Student: A loop tyrosine stands out among the many acidic residues at this site on a DUF3846 domain-containing protein. The binder is an antibody Fv, numbered sequentially along each chain.

Target: MKVVYVEPNKVAEIRNIDSGLKSMQKVVGGYIEAIYPFSDPVAIICNEEGKINSLELNRGLADDNGDLYEIIAGSFFICLARPDSEDFEGLTDELASKYLEIFKYPEVFMMENRKLVSLKWGKN

Starting Fv: VH: EVQLVESGGGLVQPGGSLRLSCAASGFTIDDYDMTWVRQAPGKGLEWVSVIRTDGDTYYADSVKGRFTISRHNSKNTLFLQMNSLRAEDTAVYYCARVHFQRFLGVWGQGTTVTVSS VL: DIQMTQSPSSLSASVGDRVTITCRASQSVRRQGNWYQQKPGKAPKLLIFADRLLQTGAPSRFSGSGSGTDFTLTISSLQPEDFATYYCQQYPGKGRLTFGQGTKLEIK

Backbone model:
Amino acid sequence: MKVVYVEPNKVAEIRNIDSGLKSMQKVVGGYIEAIYPFSDPVAIICNEEGKINSLELNRGLADDNGDLYEIIAGSFFICLARPDSEDFEGLTDELASKYLEIFKYPEVFMMENRKLVSLKWGKN
Amino acid sequence: EVQLVESGGGLVQPGGSLRLSCAASGFTIDDYDMTWVRQAPGKGLEWVSVIRTDGDTYYADSVKGRFTISRHNSKNTLFLQMNSLRAEDTAVYYCARVHFQRFLGVWGQGTTVTVSS
Amino acid sequence: DIQMTQSPSSLSASVGDRVTITCRASQSVRRQGNWYQQKPGKAPKLLIFADRLLQTGAPSRFSGSGSGTDFTLTISSLQPEDFATYYCQQYPGKGRLTFGQGTKLEIK
């Protein structure tokens, strides 16, 4: 299935992975967790214990004001999560392009004016 | 077709033991976290125990040290060994498959355990 | 440990009513609350997962929402077959599951 694959400190990439629980667990390096932060029918699949096991901070999730409310630790991927299906599926070309751009550049996290912010790097 | 069928319930005296079985068909049991959930008469659902895909096991505090969850992959069967049974263990026991989105989409029909003197 | 408190514990309503059942976790949990329907003598059935996603085959009159510690199940127009007991369920981690105490929905 086609996914957007995101590693800490690396540019995001489109990858094809085998469907199924064991394959997804290999990609994230442990038990998986699904997060649904977007209105599109997609899920972020990440390591359920990533922060507990001190995996490297990867990408931030921001609200409509641009404020970070979540940081994903460790490698993760984005896949299709249709509302009428229990199973995850490969992304369409359109959704893959969209989420590749959203997560393209690695991020560094810091405190600015007592607020947690992220800074993208590796652009041009 | 995905199915779970529990068996092994019955009447037992306090301090006794029972072993519940849950036969799975239509899927491979070690590909999912598998769980036991119980329901005392007229009461709500209570999570009992889980065995995870890597074999890690976890228990509710109310049963820890008395109950043992296990599975036999060649038989595609989940087990719950219940020792030192108490009256408060009286319930219908369900086995269920845990989806990786942490919901229980597949349940057995339940098997009844009655602990009474 | 996370405790789940459902409200109300029982509810009488008429066909056609709008019904809301609330579930509160004792600590902030991940945004993955699940709801089950159970009829007497039957195993529970999944109705809502991941706070708001409707299980395949569940009627569209059911909806869910969740934020932080508060989660709701809403039935927009109650039907005769909806009289049942409803449970919320959360995942605190490490394969563990936690259920609310249940809400019995009865016909008025």

Tutor: The structures and binding changes all come from computer prediction, not laboratory measurement. Each mutant is compared with the parent sequence, the best design so far.

Student: Heavy-chain R52 lies against target Y31 and forms a salt bridge with target E48. Should R52I be avoided?

Tutor: Yes, predicted binding drops, and no reliable pose emerges. Isoleucine probably lacks the reach and charge to serve both partners.

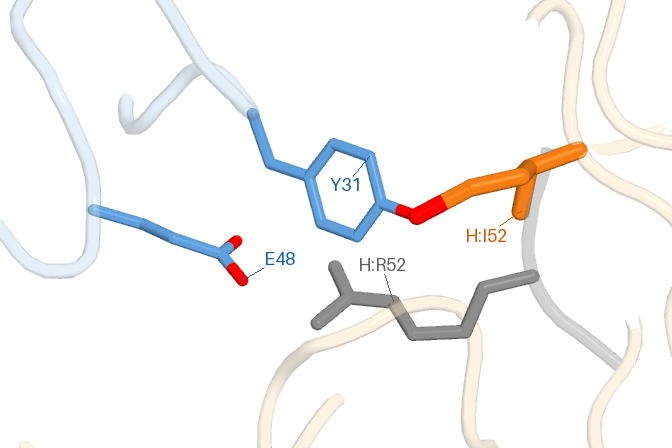
Heavy-chain R52I near target Y31 and E48, with the old side chain gray, the new one orange and target residues blue. These views use one predicted model apiece and draw its polar contacts as dashes; the text goes by what most predictions agree on, which may be fewer bonds.

Student: Heavy-chain Y32 has no steady contact, while F103 rests on target E86. Is Y32W/F103N harmful or helpful?

Tutor: Harmful, the prediction suggests, with the pose uncertain. Losing the ring against E86 may matter, but either swap could be responsible.

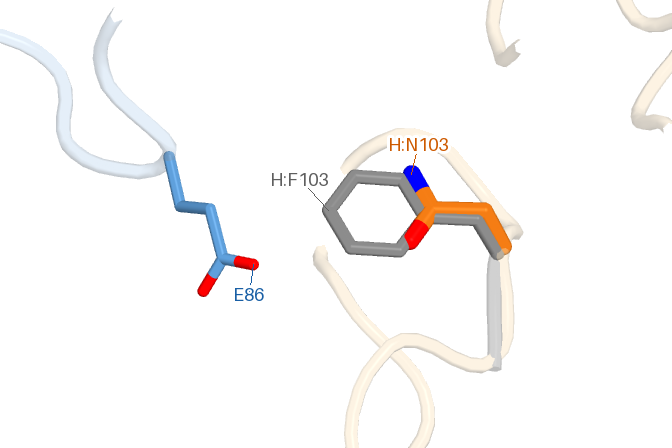
Heavy-chain F103N near target E86.

Student: Heavy-chain D54 touches target Y31 and hydrogen-bonds to it through its own backbone. Is D54S tolerated without loss of affinity?

Tutor: Yes, predicted affinity is about unchanged, so the parent sequence stays. Serine still touches and bonds to Y31, perhaps explaining the tolerance.

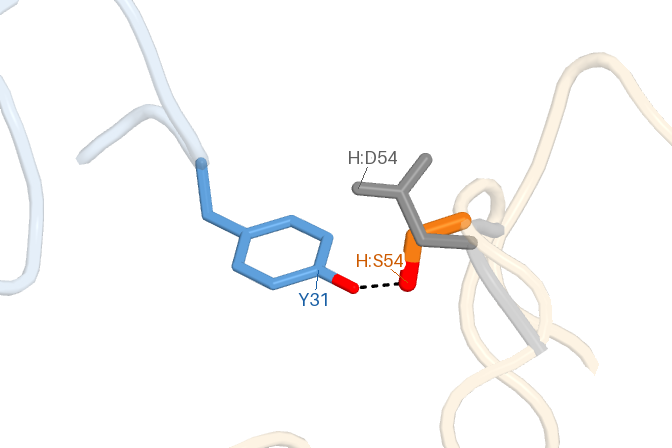
Heavy-chain D54S near target Y31.

Student: Heavy-chain R52 engages target Y31 and E48, and light-chain T56 bonds to the backbone of target D84. Would R52G/T56S bind more strongly or weakly?

Tutor: More weakly, by prediction, with no dependable pose. Losing arginine is the likelier cause, given R52I, though T56S may contribute.

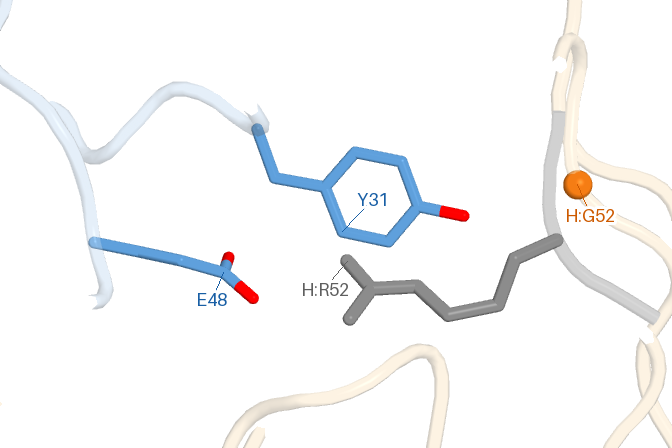
Heavy-chain R52G near target Y31 and E48.

Student: Heavy-chain H99 touches target E86 and bonds to its backbone. Verdict on H99D?

Tutor: Detrimental, as modelled. Its placement is unclear, but target E86 and D87 would plausibly repel aspartate.

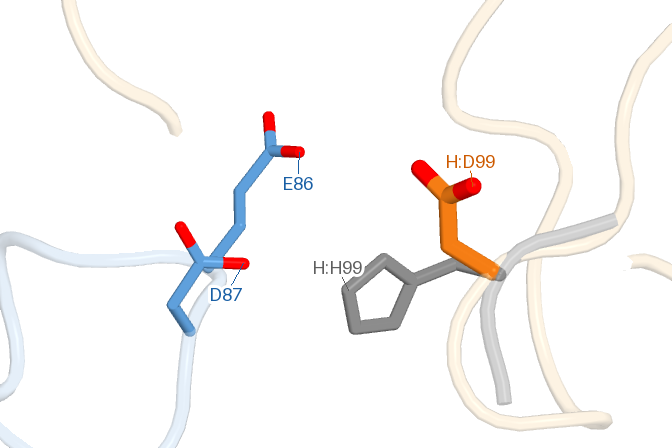
Heavy-chain H99D overlaid on the earlier pose, near target E86 and D87.

Student: Heavy-chain Q101 bonds to target Y36 and the E86 backbone, and leans on F88. Should Q101M be avoided?

Tutor: Yes, binding is expected to drop. The pose is unresolved, but methionine cannot donate those hydrogen bonds, which may be the cost.

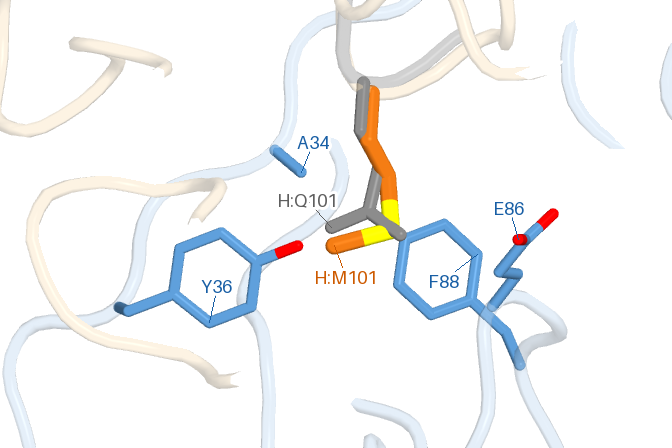
Heavy-chain Q101M overlaid on the earlier pose, near target Y36, E86 and F88.

Student: Light-chain L53, in CDR-L2, sits against target Y36. Is L53I harmful or helpful?

Tutor: Helpful in the prediction, and it joins the parent sequence. Isoleucine meets target P83 instead; branching nearer the backbone may fit that loop better.

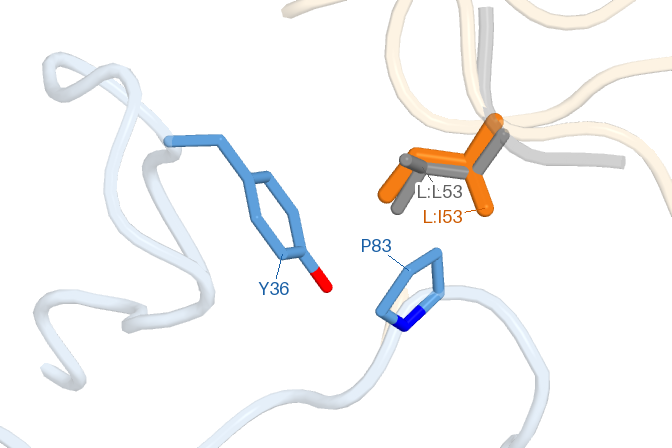
Light-chain L53I near target Y36 and P83.

Student: Light-chain Q32 now rests against target Y36. Is Q32M tolerated?

Tutor: No, predicted affinity falls, and the pose is doubtful. This spot may prefer a polar amide, though the packing contact alone doesn't explain it.

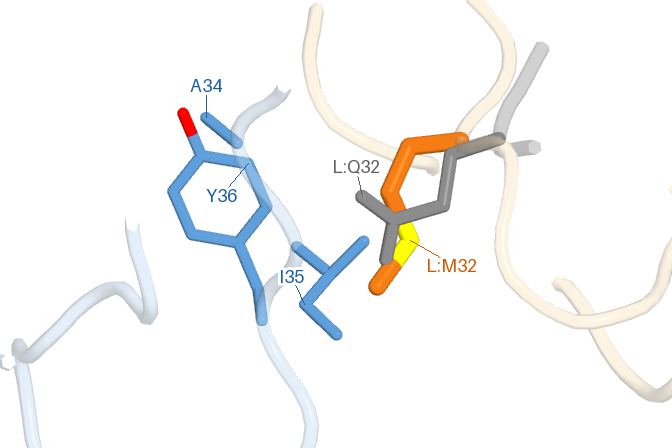
Light-chain Q32M near target A34, I35 and Y36.

Student: Heavy-chain F103 still contacts target E86. Would F103L make a stronger or weaker binder?

Tutor: Weaker, as computed, without a trustworthy pose. Leucine is also hydrophobic, so the ring's size or flatness probably matters.

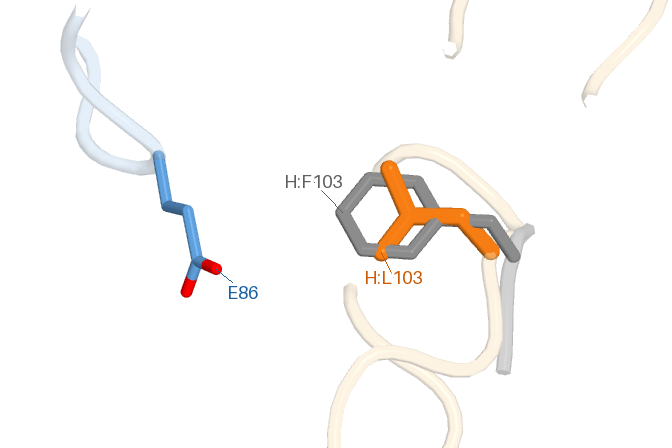
Heavy-chain F103L near target E86.

Student: Heavy-chain H99 holds the backbone of target E86. Light-chain R30 pairs with target E70 but sits near the like-charged K51. Verdict on H99T/R30Y?

Tutor: Detrimental to predicted binding, with no clear placement. Lost polar contacts may outweigh any relief from repulsion, but the swaps' effects can't be separated.

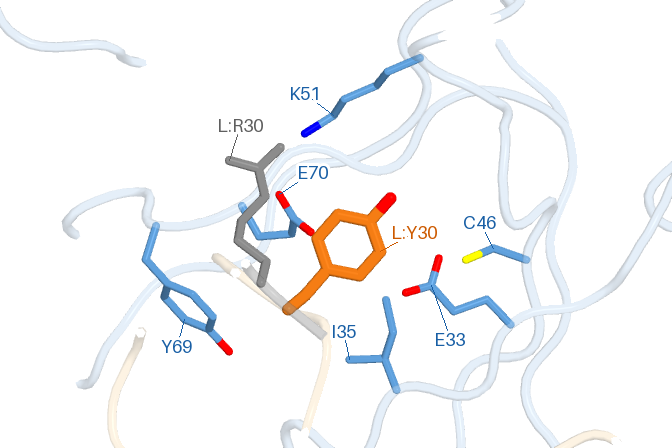
Light-chain R30Y overlaid on the earlier pose, near target E33, I35, K51 and E70.

Student: Heavy-chain F100, in CDR-H3, nestles among target L21, M24, I32 and F88. Should F100Y be avoided?

Tutor: No, it boosts predicted binding and is kept. Tyrosine touches the same hydrophobic residues, so contacts don't explain the gain; its hydroxyl may suit the pocket's polar edge.

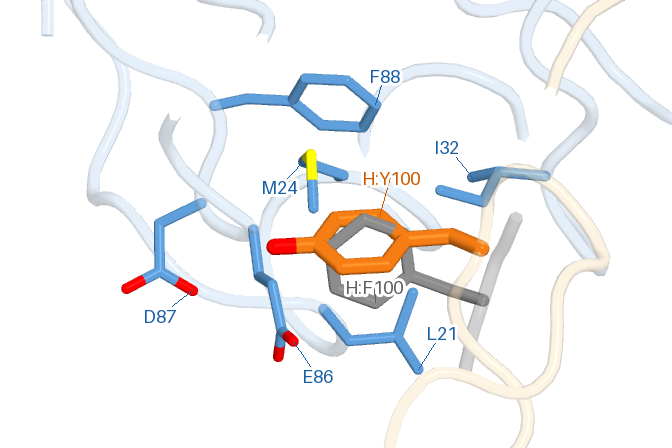
Heavy-chain F100Y near target L21, M24, I32, D87 and F88.

Student: Heavy-chain D56 hydrogen-bonds to target Y31. Is D56K harmful or helpful?

Tutor: Very harmful, according to the prediction, and no convincing pose remains. Lysine cannot accept a hydrogen bond from tyrosine, and might also repel heavy-chain R52.

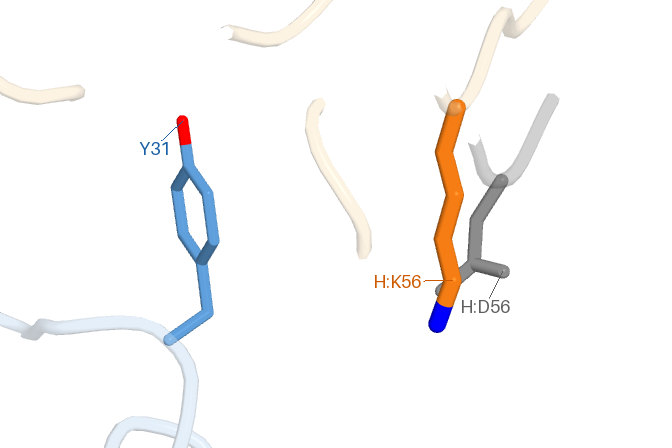
Heavy-chain D56K near target Y31.

Student: Heavy-chain T53, in CDR-H2, touches L21 and bonds to Q25 on a target helix. Is T53D tolerated?

Tutor: Yes, predicted affinity even improves, so it carries forward. Aspartate keeps both contacts and adds a salt bridge to target K22, the likely benefit. Heavy-chain D30 also gains a backbone hydrogen bond to K22.

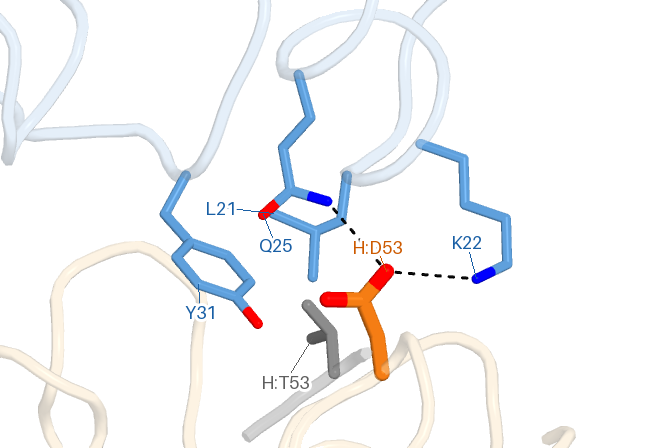
Heavy-chain T53D near target L21, K22 and Q25.

Student: Heavy-chain Q101 still meets target Y36, E86 and F88. Would you call Q101R stronger or weaker?

Tutor: Stronger, as modelled, and it enters the parent sequence. Arginine retains those contacts and also bonds to the backbone of target S85. Given the methionine result, hydrogen-bond donors seem valuable here. Nearby, heavy-chain Y100 gains contact with target D87, while heavy-chain H99 stops packing against E86.

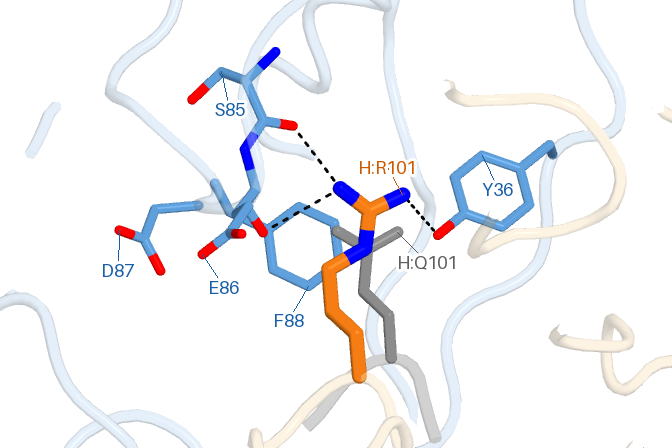
Heavy-chain Q101R near target Y36, S85, E86 and F88.

Student: Heavy-chain F103 and light-chain framework residue F49 both press on target E86. Verdict on F103W/F49L?

Tutor: Strongly detrimental in the prediction. Tryptophan still reaches E86, but leucine has no steady contact. Extra bulk, the lost light-chain ring, or both could be responsible.

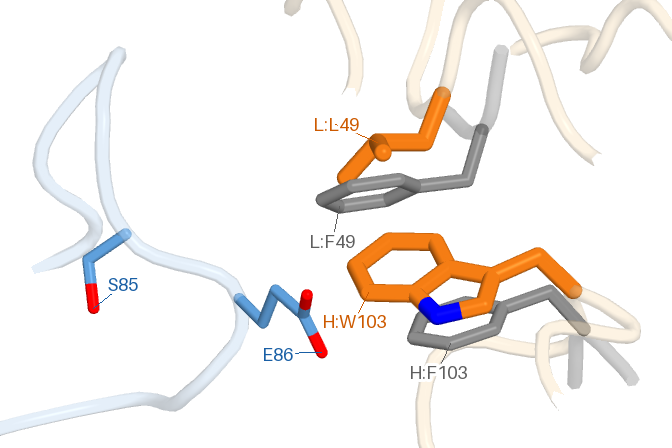
Heavy-chain F103W and light-chain F49L near target S85 and E86.

Student: Heavy-chain R102 bonds to the backbone of target I32 and pairs with E48. Light-chain K94 has a backbone hydrogen bond to target E48 and a salt bridge with E49. Should R102K/K94Q be avoided?

Tutor: No, computed binding improves, and both are kept. Yet K102 only grazes its partners, Q94 retains just the backbone bond, and heavy-chain Y100 loses its packing against target D87. The contacts don't explain this gain, and neither swap can take sole credit.

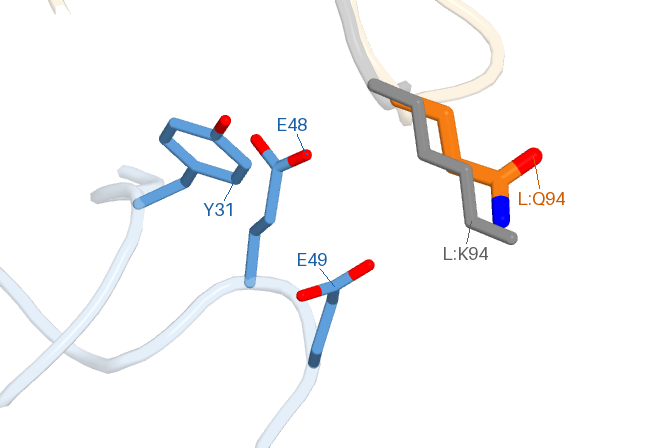
Light-chain K94Q near target Y31, E48 and E49.

Student: Heavy-chain D30 bonds through its backbone to target K22. Is D30N harmful or helpful?

Tutor: Neither, by prediction, so D30 stays. Asparagine keeps the bond, presumably because it doesn't depend on the side chain.

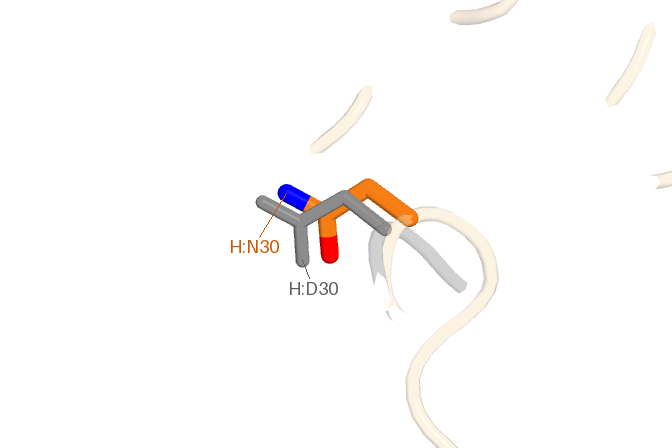
Close-up of heavy-chain D30N.

Student: Which design comes out best overall?

Tutor: The one with heavy-chain T53D/F100Y/Q101R/R102K and light-chain L53I/K94Q. Its predicted binding is far better than at the start, and its interface is confidently modelled.

Final Fv: VH: EVQLVESGGGLVQPGGSLRLSCAASGFTIDDYDMTWVRQAPGKGLEWVSVIRDDGDTYYADSVKGRFTISRHNSKNTLFLQMNSLRAEDTAVYYCARVHYRKFLGVWGQGTTVTVSS VL: DIQMTQSPSSLSASVGDRVTITCRASQSVRRQGNWYQQKPGKAPKLLIFADRILQTGAPSRFSGSGSGTDFTLTISSLQPEDFATYYCQQYPGQGRLTFGQGTKLEIK

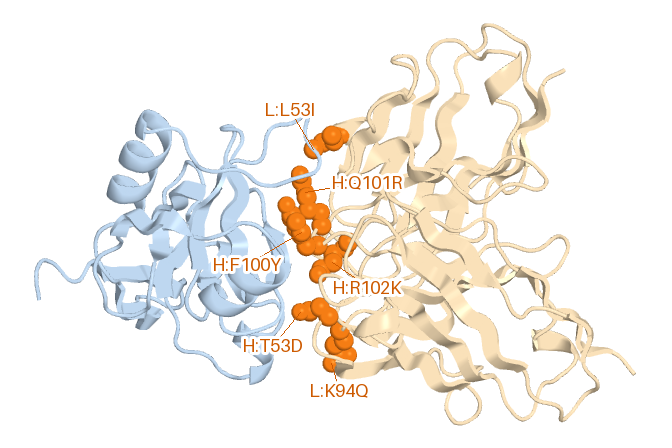
The final complex, with the target pale blue, the binder pale orange and side chains that differ from the start as orange spheres.

Student: What does this target want from a binder?

Tutor: On the heavy chain, the predictions favor tyrosine at 100, filling the hydrophobic pocket and, in the final model, bonding to target D87 and the F88 backbone. They also favor a long hydrogen-bond donor at 101, phenylalanine at 103, an acid at 53 facing target K22, and R52 and D56 around target Y31.

On the light chain, they favor isoleucine at 53 against target P83 and glutamine at 32 against target Y36. Light-chain R30 and R31 pair with target E33, F49 and Q55 meet target E86, and Y91 bonds to target E48.

They argue against stripping polar groups from heavy-chain 52 or 101, removing the ring at 103, or placing an acid at 99 or lysine at 56. Even on this acidic site, charge seems best matched to each position's immediate neighbours.